This site on the group II intron maturase-specific domain-containing protein from Actinomycetes posed a mixed chemical problem. Arginine-rich helices lay beside loops bearing prolines and other nonpolar residues, so a binder had to accommodate both charged and greasy surfaces.

Target sequence: MSFQPAISKEALNKISREVRSWRLHQRIGSTFAQLAKAINPIVDGWMRYYGAFYRTALHPLLERINSYLMRWIRKKYRRLRTFKKALRAYQSAVRAYPAMFRHWRWTPHTWRTG

Starting antibody Fv: VH: EVQLVESGGGLIQPGGSLRLSCAASGLIIRDYYMSWVRQAPGKGLEWVSVIRDKVMIAYADSVKGRFTISRDNSKNTLYLQMNSLRAEDTAVYYCARIDYGLDSWGQGTLVTVSS VL: DIQMTQSPSSLSASVGDRVTITCQASQDIENALNWYQQKPGKAPKLLIYDADYLQTGVPSRFSGSGSGTDFTFTISSLQPEDIATYYCQQMFKPPWTFGQGTRLEIK

In silico complex, binder last:
């Protein structure tokens, strides 16, 4: 029998609120690299603390970050406002720099692509 | 326990083709970046390719256009299709799972390309 | 492509010695540097990830440090079972290049 204790609901809710509070999609004055630098220490802490036993439970929250990054692309770049164009740009960034955001090592997916 | 088992290596003539397989157990390969790494006899490690999904695929320049990484999620198996093989492709080929680094490796399968 | 240069290429040391291996990247890779051990005839084993984090199950005598371009791997007290070749690898961006390796022998 394989057992992996679930991360508490309170911990997941706290992470979800933290991600929402960042309002990444509104930070159109920053570059992708600057956004990564701002959140990576926090995200890295979550991955190291929870990831040993709760990686699967953490993945949807990490993918929510990616959905905010997609919204950021669509808001910052008028020529990339369609989902298809923004996704292409997002995927190109992931291919070129798969370690730019710490969590991309585990999942580059968004809710719509995952 | 994570296990990766490579197969499909062997002796092949230059210009030939082989398909390597990596059967995974103890992990769901769809959830990870998966990679091939090779090591020529007596030489160091060389990264060959990585896959996360149909879009997130990358190759070393030495194999681009000749090798294709793929996976079958229903069989939990990673593949490396190697075409137009050359003598310098002679190596032990490892598959590996990526977490923070290449944290699980198979035992390797030997590919020998010679006339 | 990011080049990874290890020093030394080989070394001999006695049981109990402190062993240091260095790795230099041709450009800034932040902390995206891993260390692997490979014993003869075996697959590599991850020891250290992200420059200084010890992989689960790896003895505490192994450690790593550094950031940017200069990285150090240390065995605090060499044991007989540490005979191996050690590799650094950057995972900052593809291609994920390895250093050429450092062969460690016991005197």
């Amino acid at each position: 029998m394989s057992f992996q204790p679930a991360i508490s609901k309170e911990a997941l809710n706290k992470i979800s609120r933290e991600v929402r509070s960042w309002r990444l999609h509104q930070r159109i004055g920053s570059t992708f690299a600057q956004l990564a630098k701002a959140i990576n220490p926090i995200v890295d802490g979550w991955m190291r603390y929870y990831g040993a036993f709760y990686r699967t439970a953490l993945h949807p929250l990490l993918e929510r970050i990616n959905s905010y990054l997609m919204r950021w692309i669509r808001k910052k770049y008028r020529r990339l406002r369609t989902f298809k164009k923004a996704l292409r740009a997002y995927q190109s960034a992931v291919r070129a720099y798969p370690a730019m955001f710490r969590h991309w090592r585990w999942t580059p997916h968004t809710w719509r692509t995952g | 326990e994570v296990q990766l088992v490579e197969s499909g290596g062997g002796l092949i003539q230059p210009g030939g083709s082989l398909r390597l397989s990596c059967a995974a157990s103890g992990l769901i390969i769809r959830d990870y970046y998966m990679s091939w790494v090779r090591q020529a006899p007596g030489k160091g490690l060389e990264w060959v390719s990585v896959i996360r999904d149909k879009v997130m695929i990358a190759y070393a320049d030495s194999v681009k256009g000749r090798f294709t990484i793929s996976r079958d999620n229903s069989k939990n198996t990673l593949y490396l299709q190697m075409n137009s093989l050359r003598a310098e492709d002679t190596a032990v080929y490892y598959c590996a799972r990526i977490d923070y680094g290449l944290d699980s490796w198979g035992q390797g399968t030997l590919v020998t390309v010679s006339s | 492509d990011i080049q990874m240069t290890q020093s030394p290429s080989s070394l001999s040391a006695s049981v109990g010695d402190r062993v240091t291996i260095t790795c230099q990247a041709s450009q800034d890779i932040e902390n995206a540097l891993n260390w692997y051990q490979q014993k003869p005839g075996k697959a590599p084993k991850l020891l250290i990830y992200d420059a200084d984090y010890l992989q689960t199950g790896v003895p505490s005598r192994f450690s790593g440090s550094g950031s940017g371009t200069d990285f150090t791997f240390t065995i605090s007290s060499l044991q007989p079972e540490d005979i191996a070749t050690y590799y650094c690898q950057q995972m900052f961006k593809p291609p994920w290049t390895f250093g050429q390796g450092t062969r460690l022998e016991i005197k």

All structures and changes in binding were computed, not measured. Binder residues carry the prefix HC (heavy chain) or LC (light chain), unprefixed residues belong to the target, and numbering is sequential along each chain.

## Step 1: LC Tyr53→Lys

LC Tyr53 in CDR-L2 rested against Arg48. The predicted verdict on replacing it with lysine was neutral, and the starting design remained the running best. Lysine kept the packing, which may have offset the proximity of two positive charges.

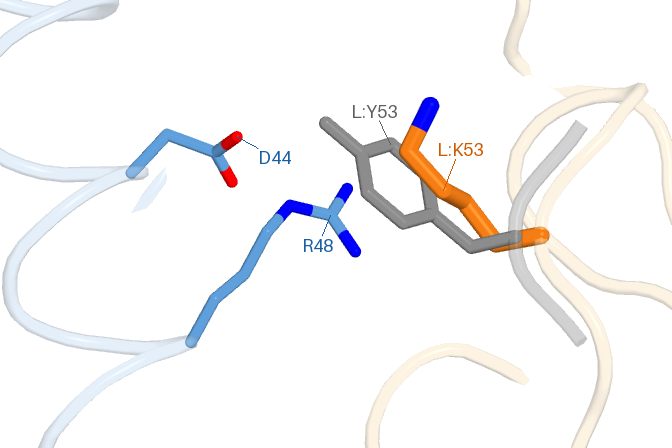
LC Tyr53→Lys, with the old side chain gray, the new one orange, and target Asp44 and Arg48 blue. In every panel, a dashed line is a polar contact in that particular model; the text counts only contacts that most of the models share.

## Step 2: HC Tyr33→Gln

HC Tyr33 in CDR-H1 lay against Arg105 and Pro108 and hydrogen-bonded to the Trp104 backbone. The glutamine variant was predicted to bind far worse and was dropped. It could not be placed reliably, perhaps because glutamine lacked the ring's broad packing face.

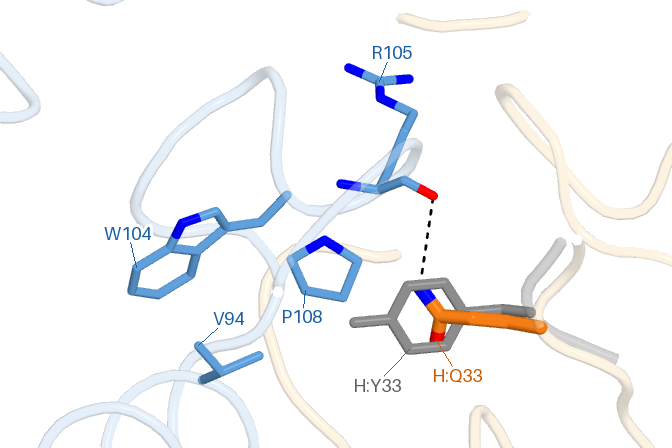
HC Tyr33→Gln with target Trp104, Arg105 and Pro108.

## Step 3: HC Tyr100→Asp/LC Trp96→Asp

HC Tyr100 in CDR-H3 touched Arg48 and Trp106 and hydrogen-bonded to the Met47 backbone, while LC Trp96 in CDR-L3 covered Pro98. Calculations indicated that the pair of aspartates strongly disfavored complex formation, and neither was kept. No dependable binding mode emerged. Exchanging aromatic packing for carboxylates was probably costly, although neither replacement could be blamed individually.

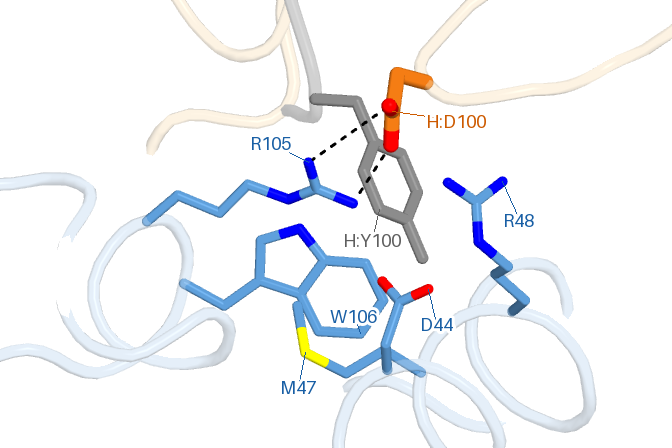
HC Tyr100→Asp with target Met47, Arg48 and Trp106.

## Step 4: HC Asp99→Tyr

HC Asp99 in CDR-H3 formed a salt bridge with Arg55 and a hydrogen bond to Trp106. Predicted affinity fell sharply with tyrosine, which was rejected. The resulting geometry was uncertain, but a bulky ring plausibly crowded a space suited to a short polar group.

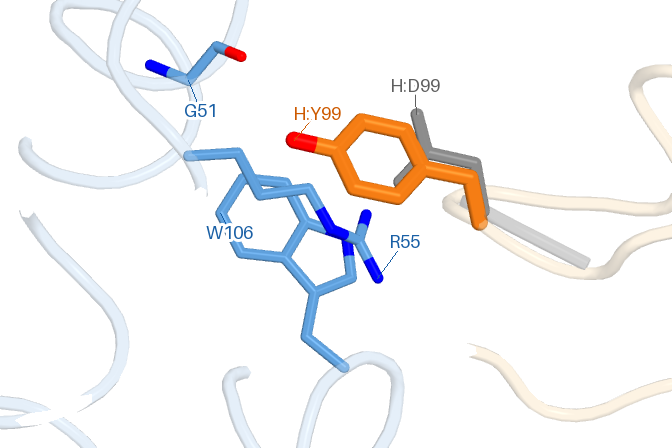
HC Asp99→Tyr, overlaid on the earlier pose, with target Gly51, Arg55 and Trp106.

## Step 5: HC Arg52→Gln

HC Arg52 in CDR-H2 leaned on Pro108 and hydrogen-bonded to the Trp106 backbone. The change to glutamine decreased modelled affinity and was not retained. Glutamine still met Pro108 but lost the hydrogen bond. Neighboring contacts shifted, and LC Lys93 left Tyr97. The smaller side chain may have engaged this loop less fully.

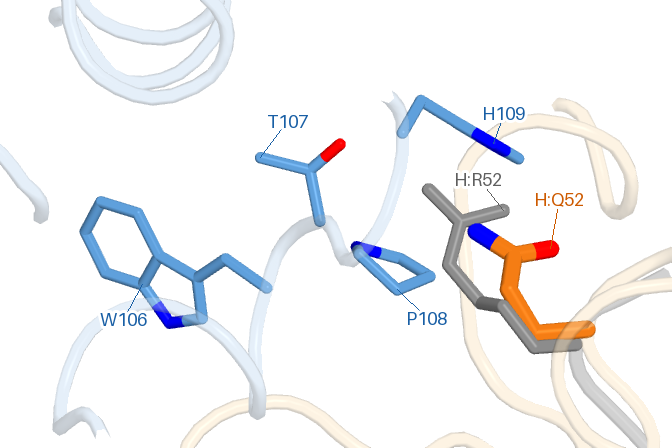
HC Arg52→Gln with target Trp106, Pro108 and His109.

## Step 6: LC Pro94→Asp

LC Pro94 in CDR-L3 sat against Pro98. For aspartate, the computed verdict was strongly unfavorable, so proline stayed. The complex could not be modelled with confidence. A carboxylate probably paid heavily for shedding water beside this nonpolar patch.

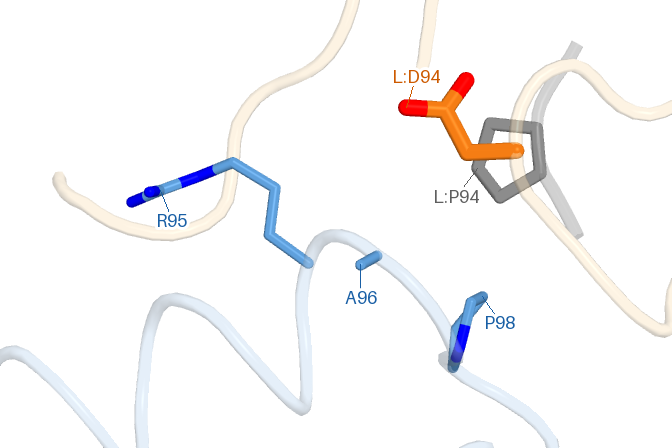
LC Pro94→Asp with target Arg95, Ala96 and Pro98.

## Step 7: LC Pro94→Ile

The same binder proline, packed against Pro98, was next replaced by isoleucine. This variant was predicted to bind better and became the running best. LC Ile94 contacted both Ala96 and Pro98 and formed a backbone-to-backbone hydrogen bond with Ala96. The gain likely came from extra nonpolar surface and a main chain freed from the proline ring. HC Tyr33 lost its bond to Trp104, suggesting that this bond was dispensable.

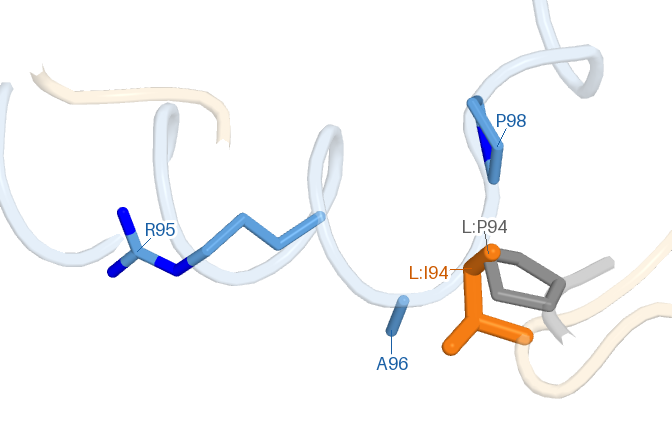
LC Pro94→Ile with target Arg95, Ala96 and Pro98.

## Step 8: HC Tyr32→Glu

HC Tyr32 in CDR-H1 lay alongside Arg55. Calculations indicated that glutamate strongly disfavored association, and it was discarded. Despite its complementary charge, it found no lasting partner. HC Asp31 also lost its backbone hydrogen bond to Arg55, and HC Met56 moved from Gln91 and Pro108 to Arg95, although HC Tyr33 regained its Trp104 bond. The ring had probably helped to seat this region.

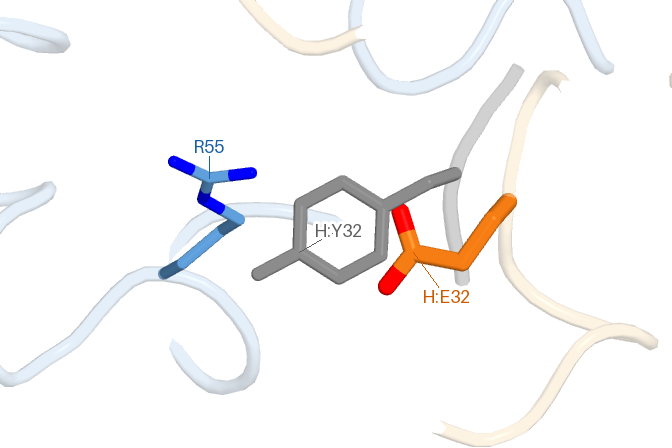
HC Tyr32→Glu with target Arg55.

## Step 9: LC Phe92→Leu

LC Phe92 in CDR-L3 contacted Tyr97. Predicted affinity rose with leucine, which joined LC Ile94 in the running best. Leucine only grazed the stretch from Ala96 to Ala99, so the contacts did not explain the gain.

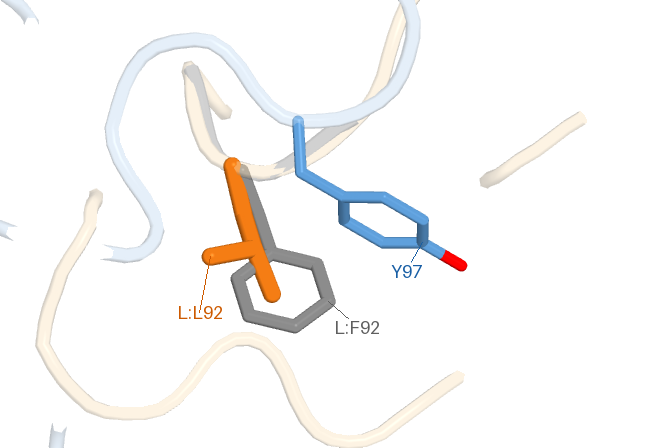
LC Phe92→Leu with target Tyr97.

## Step 10: HC Val55→Arg

HC Val55 in CDR-H2 touched Gln91, and its backbone hydrogen-bonded to Arg95. Introducing arginine left modelled affinity essentially unaltered, and valine was retained. Both contacts persisted, suggesting that they depended little on side-chain identity.

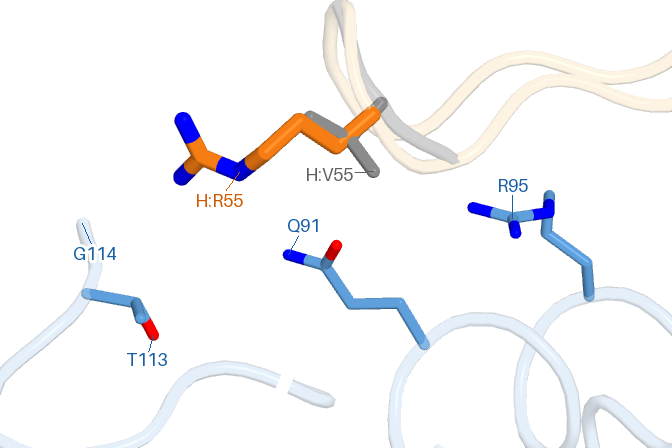
HC Val55→Arg with target Gln91 and Arg95.

## Step 11: LC Glu30→Asp

LC Glu30 in CDR-L1 lay against Lys37 and formed a salt bridge with Arg102. The computed verdict on aspartate was neutral, leaving the running best unchanged. The shorter acid kept the bridge and gave up the Lys37 contact, apparently at little cost.

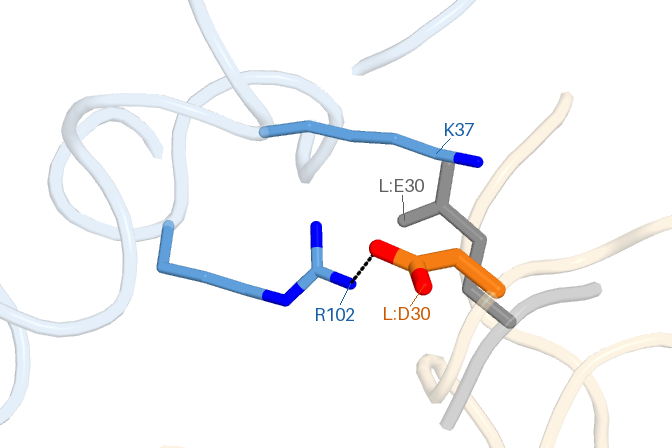
LC Glu30→Asp with target Lys37 and Arg102.

## Step 12: HC Arg52→Phe

HC Arg52 still engaged Pro108 and the Trp106 backbone. The phenylalanine variant was expected to bind about equally well and was not adopted. Its ring met Pro108 and His109, and HC Met56 also reached His109. This added packing may have compensated for the missing hydrogen bond.

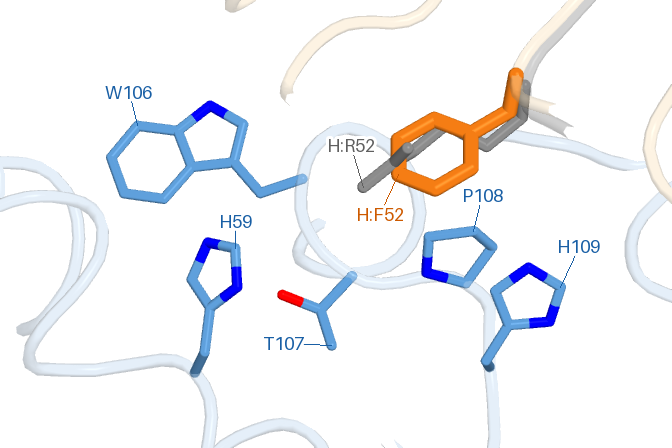
HC Arg52→Phe with target Trp106, Pro108 and His109.

## Step 13: HC Arg52→Ser

The same arginine, with its contacts to Trp106 and Pro108, was then replaced by serine. Calculations indicated that this greatly disfavored complex formation, so arginine stayed. No trustworthy arrangement was found. Serine was probably too small either to reach the target backbone or to cover Pro108.

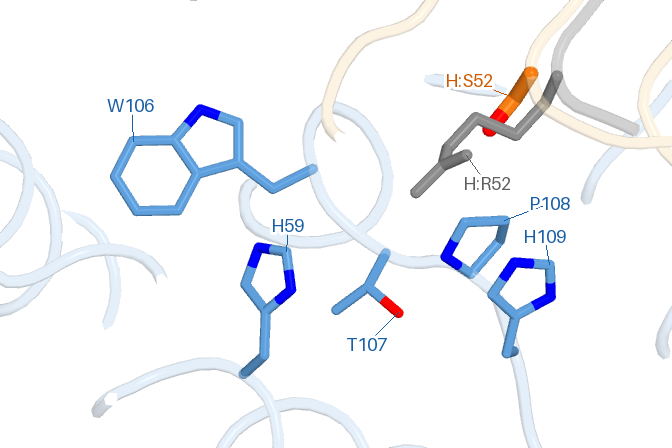
HC Arg52→Ser with target Trp106, Pro108 and His109.

## Step 14: HC Ala58→Ser/HC Tyr100→Leu

HC Ala58 in CDR-H2 had no stable target contact. HC Tyr100 touched Arg48, Arg105 and Trp106, hydrogen-bonded to the Met47 backbone, and bonded through its own backbone to Arg105. Predicted affinity went up, and both replacements entered the running best.

HC Ser58 added a hydrogen bond to the Arg95 backbone. HC Leu100 kept the Arg105 and Trp106 contacts while relinquishing Met47 and Arg48, and the HC Asp99 backbone gained a bond to Trp106. The new hydroxyl, a better-seated CDR-H3 or both could have been responsible, as neither replacement was tested alone.

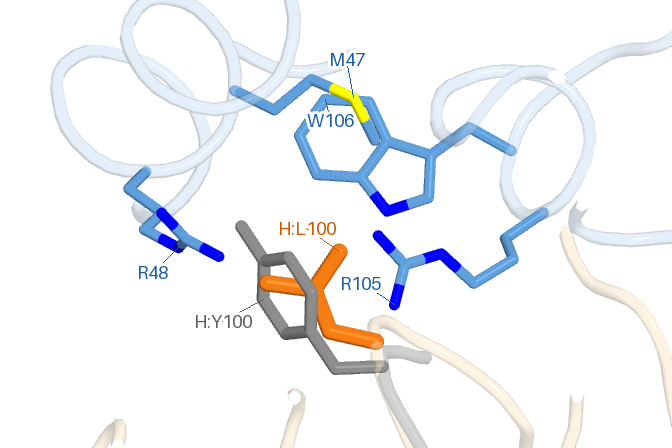
HC Tyr100→Leu with target Met47, Arg48, Arg105 and Trp106.

## Step 15: HC Arg52→Gln

In the updated design, HC Arg52 retained its contacts with Pro108 and the Trp106 backbone. Changing it to glutamine again decreased computed affinity, and arginine was kept. Glutamine touched Pro108 and hydrogen-bonded to His109 instead of Trp106, which apparently did not make up for losing the larger side chain.

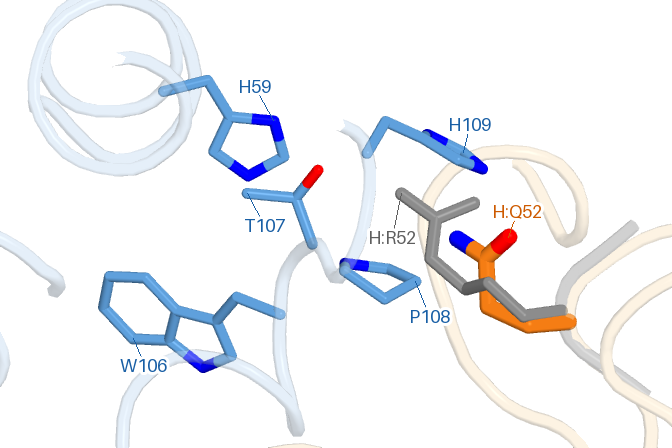
HC Arg52→Gln with target His59, Trp106, Pro108 and His109.

## Step 16: LC Glu30→Ser

LC Glu30 remained paired with Arg102. For serine, the predicted verdict was neutral, and the running best stood. Serine made no persistent contact, implying that the salt bridge contributed little, perhaps because water competed for both charges.

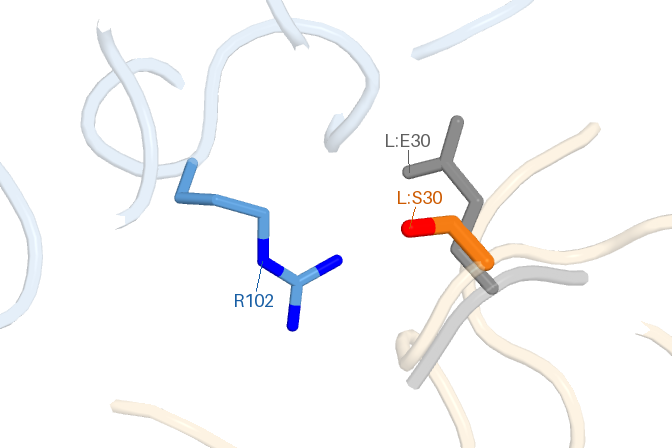
LC Glu30→Ser with target Arg102.

## Step 17: LC Glu30→Asp

Aspartate was tried again in place of the glutamate bridging to Arg102. The variant was predicted to bind about the same and was not carried forward. The bridge survived, consistent with a position tolerant of side-chain length.

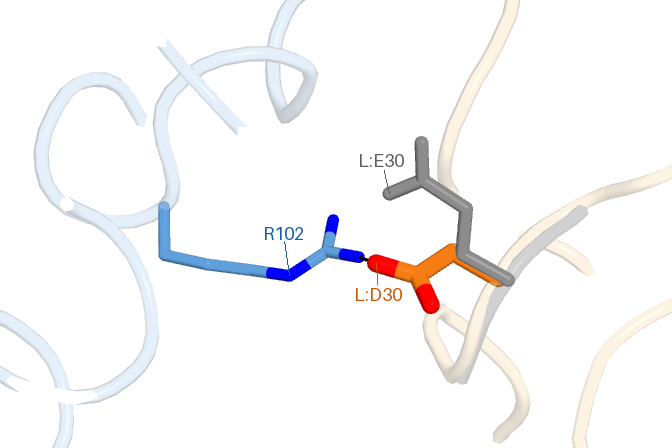
LC Glu30→Asp with target Arg102.

## Step 18: HC Asp99→Asn

HC Asp99 formed a salt bridge with Arg55 and hydrogen-bonded to Trp106 through both side chain and backbone. Calculations indicated that asparagine was neutral toward complex formation, and aspartate remained. Asparagine kept the Trp106 bonds and hydrogen-bonded to Arg55, while HC Tyr33 slipped off Pro108. Size and hydrogen bonding thus seemed more important here than charge.

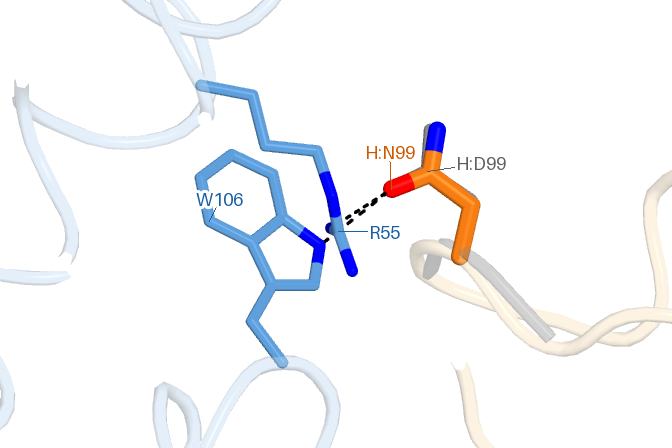
HC Asp99→Asn with target Arg55 and Trp106.

## Final design and site preferences

The overall best design carried HC Ala58→Ser/HC Tyr100→Leu/LC Phe92→Leu/LC Pro94→Ile. It was predicted to bind far better than the starting Fv, and its interface was modelled with confidence.

Final sequence: VH: EVQLVESGGGLIQPGGSLRLSCAASGLIIRDYYMSWVRQAPGKGLEWVSVIRDKVMISYADSVKGRFTISRDNSKNTLYLQMNSLRAEDTAVYYCARIDLGLDSWGQGTLVTVSS VL: DIQMTQSPSSLSASVGDRVTITCQASQDIENALNWYQQKPGKAPKLLIYDADYLQTGVPSRFSGSGSGTDFTFTISSLQPEDIATYYCQQMLKIPWTFGQGTRLEIK

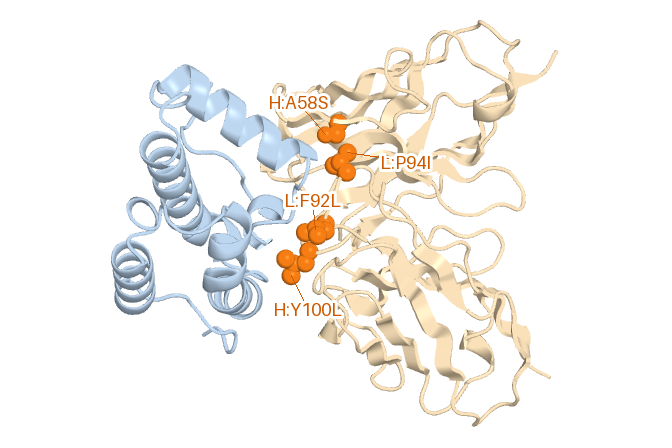
The final complex, with the target pale blue, the binder pale orange, and side chains differing from the start as orange spheres.

The predictions favored packing and hydrogen bonding over simple charge matching. In the heavy chain, they favored aromatic rings at HC 32 against Arg55 and at HC 33 against Arg105 and Pro108, a large residue such as arginine or phenylalanine at HC 52 over Pro108, and a short polar residue at HC 99 between Arg55 and Trp106. HC Ser58 at the Arg95 backbone and HC Leu100 against Arg105 and Trp106 were favored as a pair.

In the light chain, the models preferred leucine at LC 92 and a branched nonpolar residue capable of backbone pairing with Ala96 at LC 94, which shared Pro98 with LC Trp96. LC Asp50 bridged Arg48 and Arg105 but was never varied. LC 30, LC 53 and HC 55 tolerated the replacements tried.

The predictions argued against shrinking HC 52, placing a bulky ring at HC 99, removing the ring at HC 33, and putting acids at the HC 32 or LC 94 packing sites or jointly at HC 100 and LC 96, even on so arginine-rich a surface.